The target was a proteasome subunit beta from Pezizomycotina.

Target sequence: MRGPTILKAEDDKTRQLSQHTLMAYSGEAGDTVQFAEYIQANIALYTMRNDTELRPKAVANFVRGELARSLRSRNPYTVNLLLGGVDTITQEPHLYWIDYLSALAPVPYAAHGYAQYYCLSILDKHHHPDISLEQGMKLLQLCTDELKRRLPIDYKGVLVKVVTKDGVEEVQVDNDRIVKCA

Starting minibinder: HSDRFDPDRYLQLWLPFRSGDDNYVVGVQIDFGDLFDSAEEFIRFAGRAFAILLSRASEAADSRDEFAYRFYRRLARQLAAEIRRVLARHQ

The predicted pose of the binder on its target:
Amino acid sequence: MRGPTILKAEDDKTRQLSQHTLMAYSGEAGDTVQFAEYIQANIALYTMRNDTELRPKAVANFVRGELARSLRSRNPYTVNLLLGGVDTITQEPHLYWIDYLSALAPVPYAAHGYAQYYCLSILDKHHHPDISLEQGMKLLQLCTDELKRRLPIDYKGVLVKVVTKDGVEEVQVDNDRIVKCA
Amino acid sequence: HSDRFDPDRYLQLWLPFRSGDDNYVVGVQIDFGDLFDSAEEFIRFAGRAFAILLSRASEAADSRDEFAYRFYRRLARQLAAEIRRVLARHQ
């Protein structure tokens, strides 16, 4: 035991659902993992049976449908989700925000966590539909700089994942700067 | 029925990008550890965050940006629900 309270395990709050689809989850600790595993299993089964992955919009609608069913159950999941993917037919990136009340919205950017609220004005001011990778990395840096200014805390770790036409990969971080893997 | 509040110590920031012929979705996860030591600390933070959301909703309304207005209002509702959960557990 490292102290008077049990420390939360550091872990990856994302699940790759298929080659070009990544999901992040937040909410009630037991609920999040159970729900994420359920979704992952169903998407994986579809991919295996059909030799093709669901497109990002179809995954988003499946997830929303399952959360809607959960709301009608005795013990609903309290889980919020981000869903990101590249549609390999259109080559377009997609990002969906899904909450535990089964709201689903395509969004130009998305966040989870209490610190997000300090980033919203930065995201709204600087984001545009065709934002480049370089512009986006600068935008993310502006967000992290704002958090360091507003919240007197040291973060314990940074995890970066990228979804491209080639799949999902983790990107290395060097001195708080995101370095795209080559 | 488990409605036990565990403050989310993770920040996720996700953005779609376009770069020439390549398109990306980048997700950044930041682990803040123990972000709040007490319900009082959380409520003080939540009050400041709620003010930001109301300001953004007001700006969106003034500019007639219906999408942004609904988005900030939704976030405000989520934060209010979280505040109620914390107050119920620690009252």
């Amino acid at each position: 035991m490292r102290g008077p309270t049990i420390l939360k395990a550091e872990d990856d709050k994302t699940r790759q659902l298929s080659q070009h689809t990544l999901m992040a989850y937040s909410g009630e600790a037991g609920d999040t993992v159970q729900f994420a595993e359920y979704i992952q299993a169903n998407i994986a089964l579809y991919t295996m049976r059909n030799d093709t992955e669901l497109r990002p919009k179809a995954v988003a609608n499946f997830v929303r449908g399952e959360l809607a069913r959960s709301l009608r159950s005795r013990n609903p999941y309290t889980v919020n989700l981000l869903l990101g993917g590249v549609d390999t037919i259109t080559q377009e990136p997609h990002l969906y925000w899904i909450d535990y009340l089964s709201a689903l919205a395509p969004v130009p950017y998305a966040a989870h966590g209490y610190a997000q609220y300090y980033c919203l004005s930065i995201l709204d001011k600087h984001h545009h539909p065709d934002i480049s990778l370089e512009q986006g990395m600068k935008l993310l840096q502006l967000c992290t700089d704002e958090l360091k200014r507003r919240l007197p805390i040291d973060y314990k770790g940074v995890l970066v994942k990228v979804v491209t036409k080639d799949g999902v990969e983790e990107v290395q971080v060097d001195n708080d700067r995101i370095v795209k893997c080559a | 029925h488990s409605d036990r509040f565990d403050p989310d110590r993770y920040l996720q920031l996700w953005l779609p990008f376009r770069s020439g012929d390549d398109n990306y979705v980048v997700g950044v996860q930041i682990d803040f550890g123990d972000l709040f030591d007490s319900a009082e600390e959380f409520i003080r933070f939540a009050g400041r965050a709620f003010a930001i959301l109301l300001s953004r909703a007001s700006e969106a309304a003034d500019s007639r940006d219906e999408f942004a207005y609904r988005f900030y209002r939704r976030l405000a509702r989520q934060l209010a629900a979280e505040i109620r959960r914390v107050l119920a557990r620690h009252q």

All the structures and binding effects described here were inferred by computation, and none was measured.

## Step 1: L35F, F45R, I52R

For L35F, F45R and I52R, predicted binding was lower, so the starting design remained the running best. In the binder's first helix, F45 had packed against the target's Y114, Y117, Y118 and L151; arginine kept only Y114. Nearby, R52 traded packing on the target's Y118 for a place beside its like-charged R150. These changes probably outweighed the extra reach of F35 in the binder's loop.

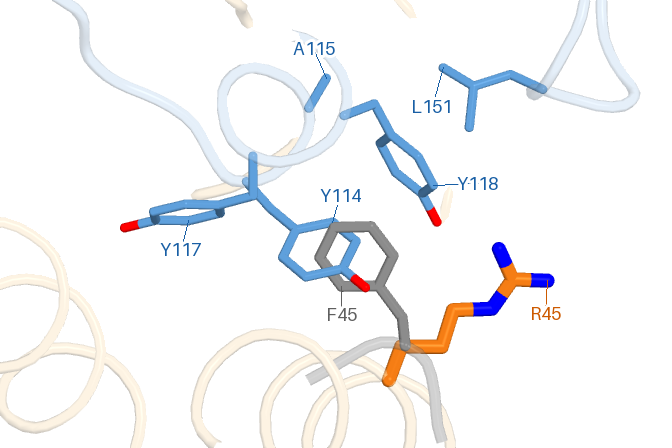
F45R beside the target's Y114, Y117, Y118 and L151, with the old side chain gray, the new one orange and target residues blue. These views use one predicted model apiece and draw its polar contacts as dashes; the text follows the consensus of the predictions, so the two can differ.

## Step 2: Q12R, L35F, F67E

When Q12R, L35F and F67E were introduced, the modelled complex was far weaker. The binder's Q12, in its first strand, had lain against the target's A24 and H112, and F67, in its second helix, against the target's V107. Charges may have suited neither spot, but the new binder could not be placed reliably, leaving the cause open.

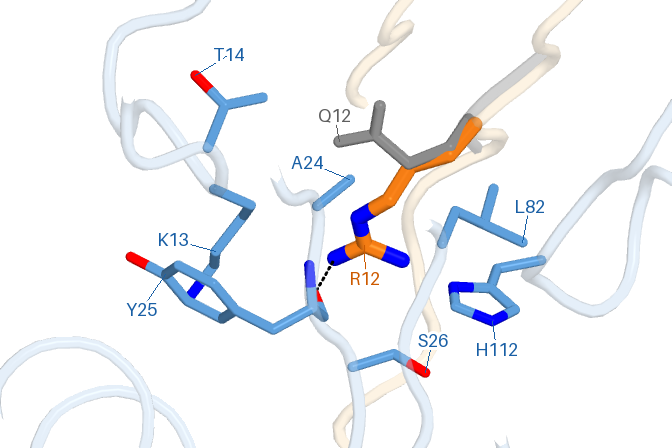
Q12R with the target's K13, A24 and H112.

## Step 3: L11A, P16Q, L53T, Q78E

After L11A, P16Q, L53T and Q78E, predicted binding improved, and all four entered the running best. In the binder's first strand, Q16 kept proline's packing and added hydrogen bonds to the target's V107, P108 and H127. Proline lacks a backbone NH, so replacing it plausibly let the strand pair more fully with the target. The binder's A11 and T53 gave up packing and E78 made no lasting contact, though no substitution was tested alone.

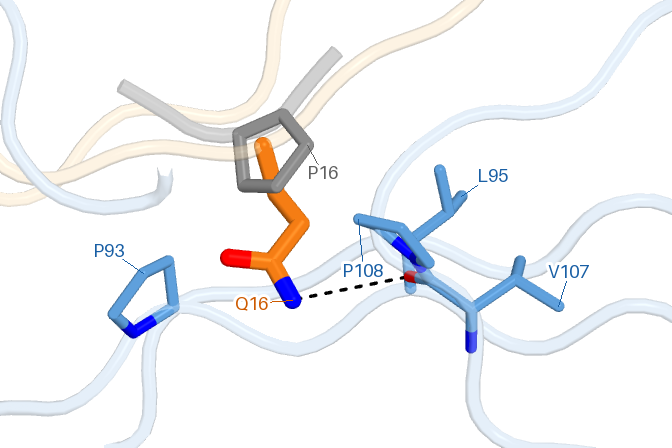
P16Q with the target's P93, L95, V107 and P108.

## Step 4: R9W, F45M

With R9W and F45M, the computed effect on binding was strongly unfavorable. The binder's loop residue 9 lost its salt bridge to the target's D11, and M45 left the target's tyrosine cluster; both now touched the target's I153. As in step 1, replacing F45 stripped away aromatic packing, which may have helped seat the helix.

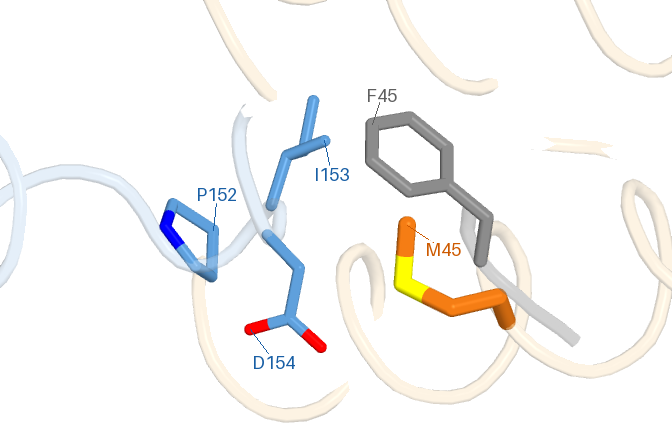
F45M with the target's P152, I153 and D154, the old binder laid onto the new pose.

## Step 5: N23K, Q29M

For N23K and Q29M, both in the binder's second strand, predicted binding was lower. K23 gained a salt bridge to the target's E92 but lost asparagine's hydrogen bond to the target's Q91 backbone. M29 likewise lost bonds to the backbone of the target's D11 and K13. The amide side chains apparently offered something that charge and nonpolar packing did not replace.

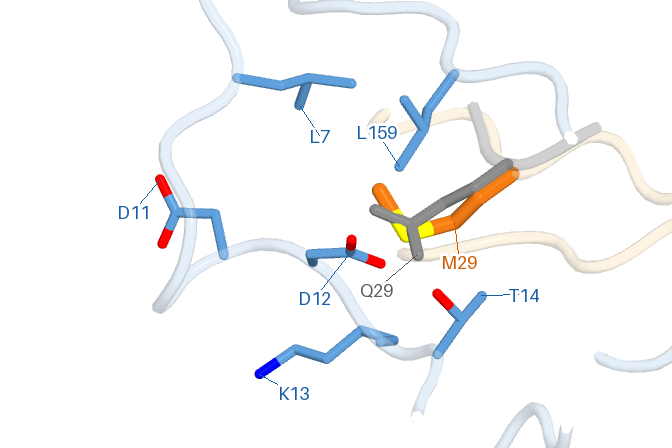
Q29M with the target's L7, D11, K13 and L159.

## Step 6: R18E, R48F

When R18E and R48F were introduced, the modelled complex was much weaker. At the end of the binder's first strand, E18 lost a backbone hydrogen bond to the target's I131 and brought negative charge toward the target's acidic E92 and D130. In the first helix, F48 removed a repulsion with the target's R150, making position 18 the likelier culprit.

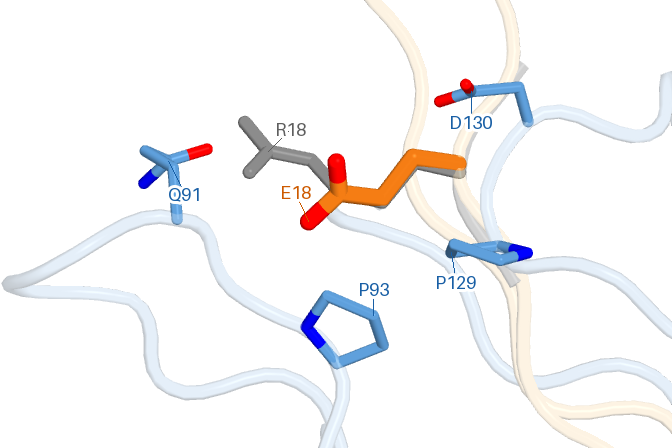
R18E with the target's Q91, P93, P129 and D130.

## Step 7: V28M, R48D

After V28M and R48D, predicted binding improved, and both were carried forward. In the binder's second strand, the longer M28 kept the target's L140 and V160 and also reached T144 and V158. The binder's D48 turned repulsion from the target's R150 into a salt bridge and hydrogen-bonded to its Y118. Fuller packing, matched charge or both could explain the gain.

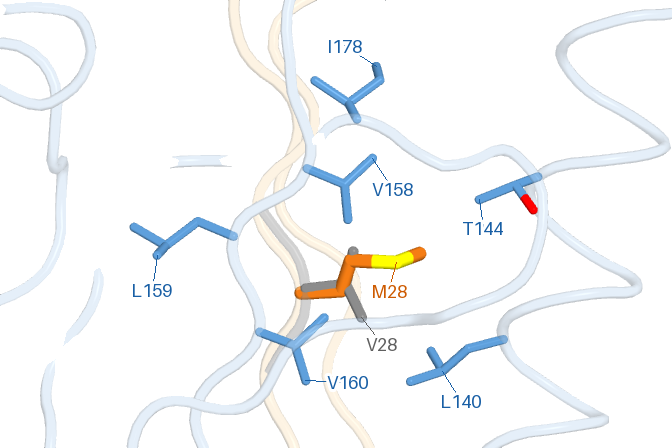
V28M with the target's L140, T144, V158 and V160.

## Step 8: D6F, Q29A, L35F, F67R

With D6F, Q29A, L35F and F67R, the computed effect on binding was unfavorable. The binder's A29 lost the same side-chain hydrogen bonds as M29 had, and R67 abandoned packing on the target's W97, A105 and V107. The binder's loops seemed not to compensate, although F6 reached the target's Y114 and Y117 and F35 exchanged the target's L151 for P152.

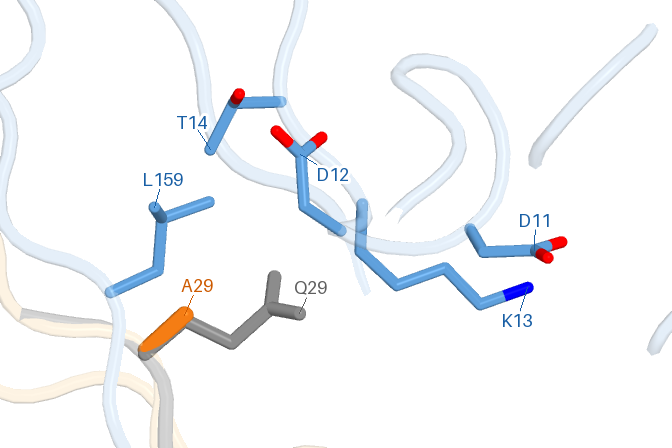
Q29A with the target's D11, K13 and L159.

## Step 9: E41F, D48E, F71R

For E41F, D48E and F71R, predicted binding was higher, giving a new running best. In the binder's second helix, R71 left the target's W97 but stayed on L120 and formed a salt bridge with D124. Arginine's long stem and charged tip plausibly suited that mixed surface. In the first helix, E48 kept its polar contacts and added packing on the target's Y118, while F41 still touched the target's P152.

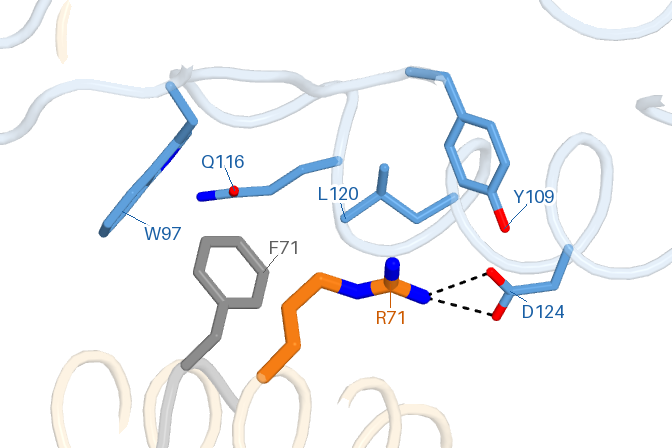
F71R with the target's W97, L120 and D124.

## Step 10: Q12E, F17L, F41Y

When Q12E, F17L and F41Y were introduced, the modelled complex was far weaker. The binder's first-strand residues E12 and L17 kept their partners, while Y41 slipped off the target's P152. Some packing disappeared elsewhere, but the contacts did not explain so large a drop.

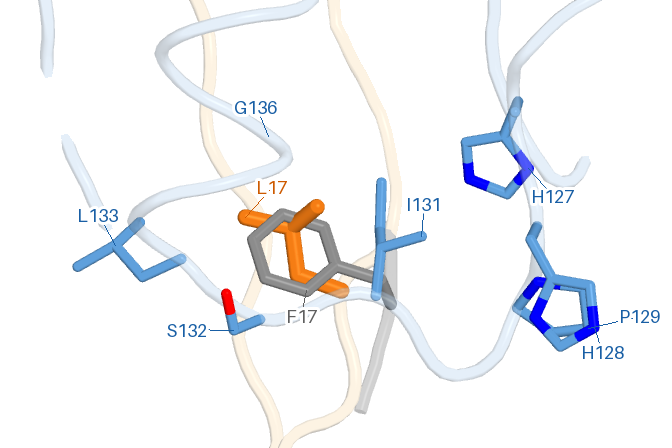
F17L with the target's I131, L133 and G136.

## Step 11: L15F, Q16P, Y72R

After L15F, Q16P and Y72R, predicted binding fell sharply. The binder's F15 touched more of the target, but restoring proline at 16 removed the hydrogen bonds to the target's V107 and P108, consistent with step 3. In the second helix, R72 formed a salt bridge with the target's D124 but gave up tyrosine's packing on L120 and its bond to S121.

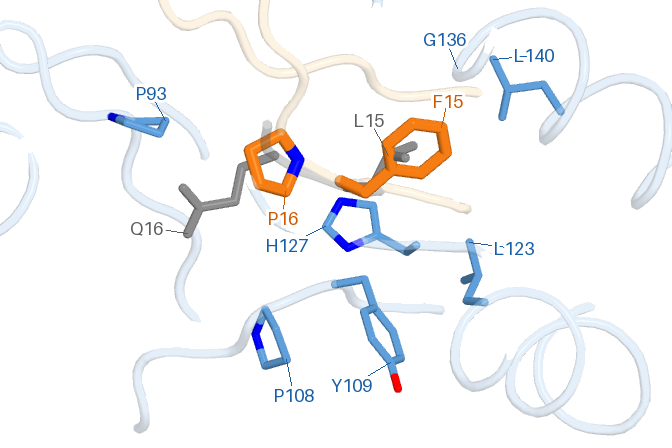
L15F and Q16P with the target's P93, P108, Y109 and L140.

## Step 12: D8F, L15I, Q16F

With D8F, L15I and Q16F, the computed effect on binding was strongly unfavorable. The binder's loop residue 8 traded a hydrogen bond to the target's G27 for packing on Y114. F16 kept its backbone bond to the target's P108 but lost the bonds to V107 and H127, and I15 also left H127. New nonpolar contacts seemed a poor exchange for these polar ones.

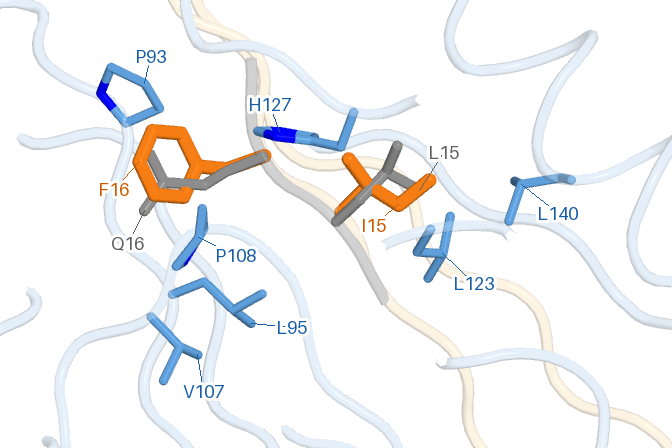
Q16F and L15I with the target's V107, P108, H127 and L140.

## Step 13: Y24E, I43Y

For Y24E and I43Y, predicted binding was much lower. In the binder's second strand, E24 still met the target's L133, V162 and T164, but placed a charge on a largely nonpolar patch, which was probably costly. Position 43, in the first helix, had no lasting target contact either way, though an effect on the binder's fold remained possible.

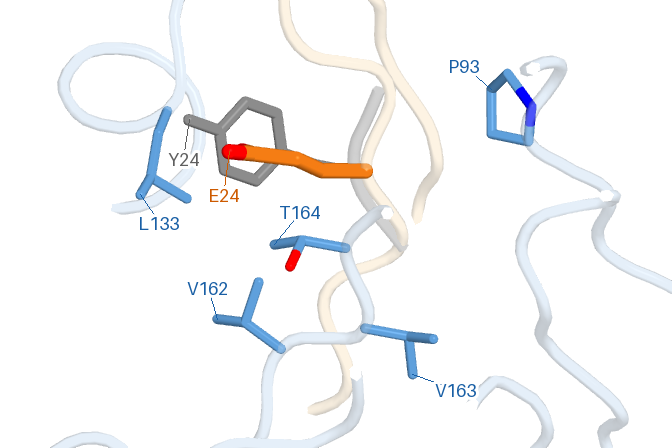
Y24E with the target's L133, V162 and T164.

## Step 14: L13I, L15M, R56N

When L13I, L15M and R56N were introduced, the modelled complex was tighter, and this became the running best. In the binder's first strand, M15 kept leucine's partners and added the target's G136 and L139, while I13 exchanged the target's L123 for A115. N56, in the first helix, lost its bond to the target's S121. Methionine's flexibility may have helped; reach alone seemed insufficient, since F15 had also touched G136 and L139 in step 11.

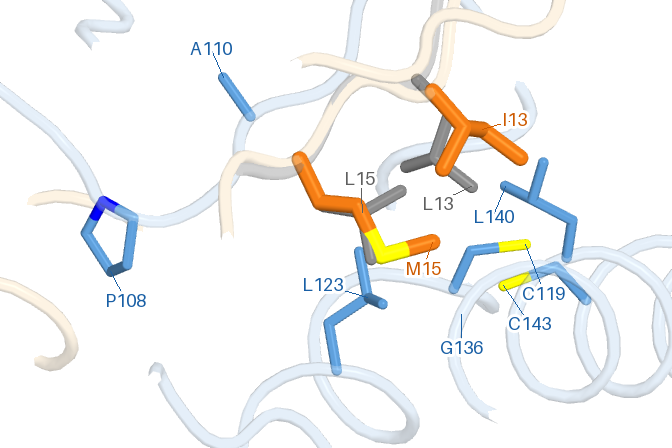
L15M and L13I with the target's C119, G136, L140 and C143.

## Step 15: F5I, M15L, Q16L, F36I

After F5I, M15L, Q16L and F36I, predicted binding was reduced. Back at leucine, the binder's position 15 lost the target's H127, G136 and L139 while gaining L123. L16 kept its backbone bonds but exchanged the target's L95 for H94. In the binder's loops, I5 stayed off the interface and I36 added the target's I153, so poorer strand packing seemed the likelier cause.

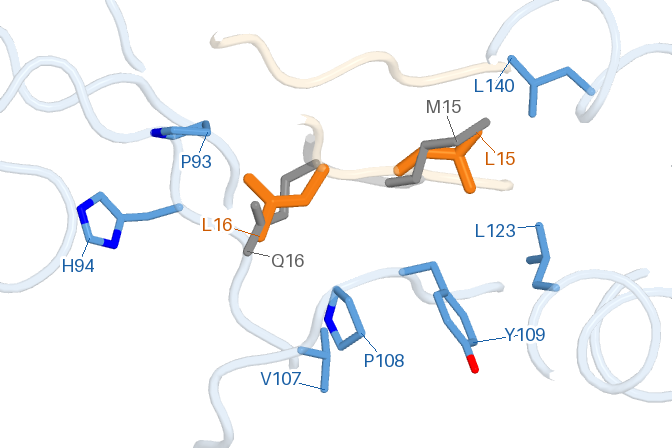
M15L and Q16L with the target's P93, H94, Y109 and L140.

## Step 16: R18L, I30M, L79A

With R18L, I30M and L79A, the computed effect on binding was strongly unfavorable. The binder's L18 lost arginine's salt bridge to the target's E92 and its hydrogen bonds to Q91 and I131. Second-strand M30 added packing and second-helix A79 still touched the target's Y117, again pointing suspicion at position 18.

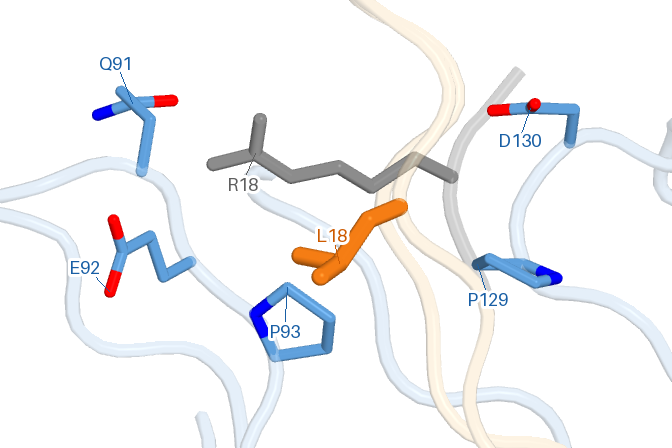
R18L with the target's Q91, E92, P93 and P129.

## Step 17: Q12H, V26L

For Q12H and V26L, predicted binding was about steady, and neither was kept. The binder's H12 retained its backbone bond to the target's H112 and added one to the backbone of Y25. In the second strand, L26 spread onto the target's L133, G136 and L140. Small losses at the binder's M15 and N23 may have offset these gains.

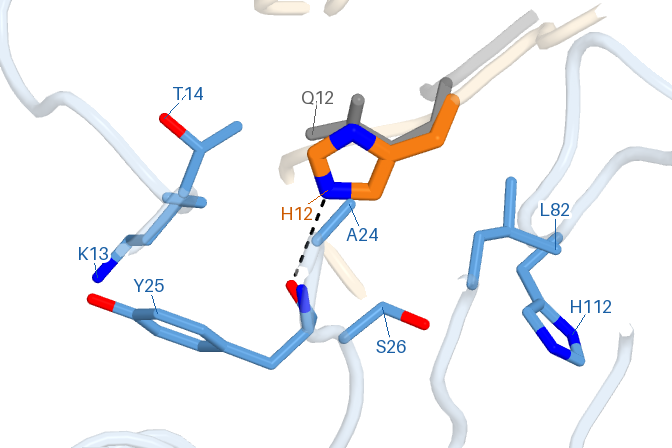
Q12H with the target's K13, A24, Y25 and H112.

## Step 18: Y10N, Q12L, R18F

When Y10N, Q12L and R18F were introduced, the modelled complex was far weaker. All three lay in the binder's first strand. N10 left the target's D11 and K13, L12 lost its backbone bond to the target's H112, and F18 kept only its bond to the target's P129. The strand appeared to have loosened at both ends.

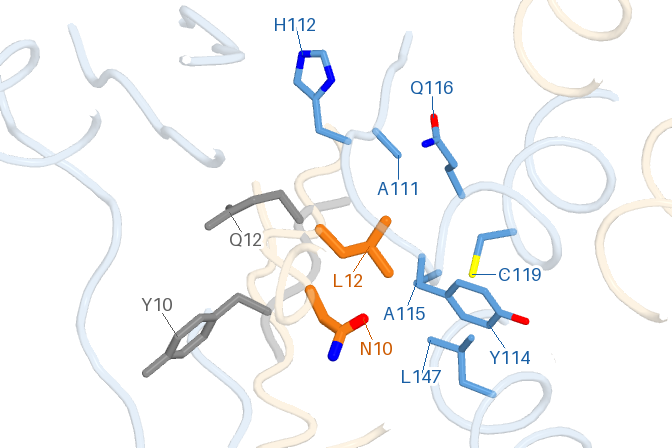
Q12L and Y10N with the target's A111, H112 and Y114.

## What the predictions favored

The best design overall came from step 14 and was predicted to bind far better than the start, with a confidently modelled interface. It carried L11A, L13I, L15M, P16Q, V28M, E41F, R48E, L53T, R56N, F71R and Q78E.

Final sequence: HSDRFDPDRYAQIWMQFRSGDDNYVVGMQIDFGDLFDSAEFFIRFAGEAFAITLSNASEAADSRDEFAYRRYRRLARELAAEIRRVLARHQ

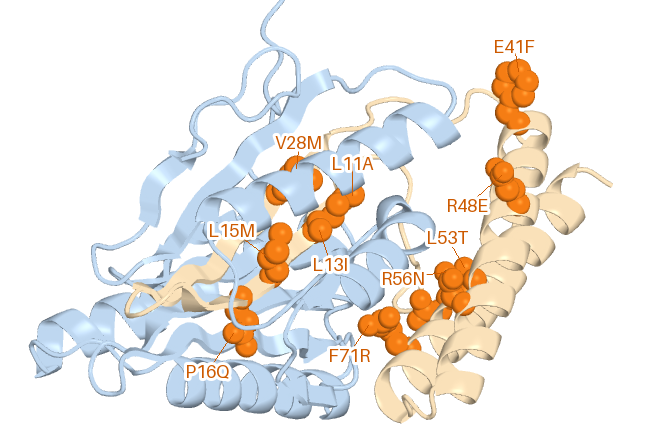
The final complex, with the target pale blue, the binder pale orange and the side chains changed from the start as orange spheres.

Because substitutions came in groups, the lessons for single positions remained inferences. The predictions favored two binder strands, residues 10–18 and 23–31, hydrogen-bonded to the target's backbone. Nonpolar side chains at binder positions 13, 14, 15, 17 and 28 covered the target's hydrophobic surfaces, with methionine at 15 and 28 meeting its L140. Amides at 12, 16, 23 and 29 suited the more polar sites, although histidine seemed tolerable at 12. Every design that replaced the binder's R18 fared far worse.

On the binder's helices, the predictions favored an acid at 48 facing the target's R150, arginine at 71 and tyrosine at 72 facing its L120 and D124, and phenylalanine retained at 45 and 67. They disfavored proline at 16, charges at the nonpolar sites around 24, 45 and 67, a positive charge near the target's R150, and giving up hydrogen bonds merely to add hydrophobic bulk.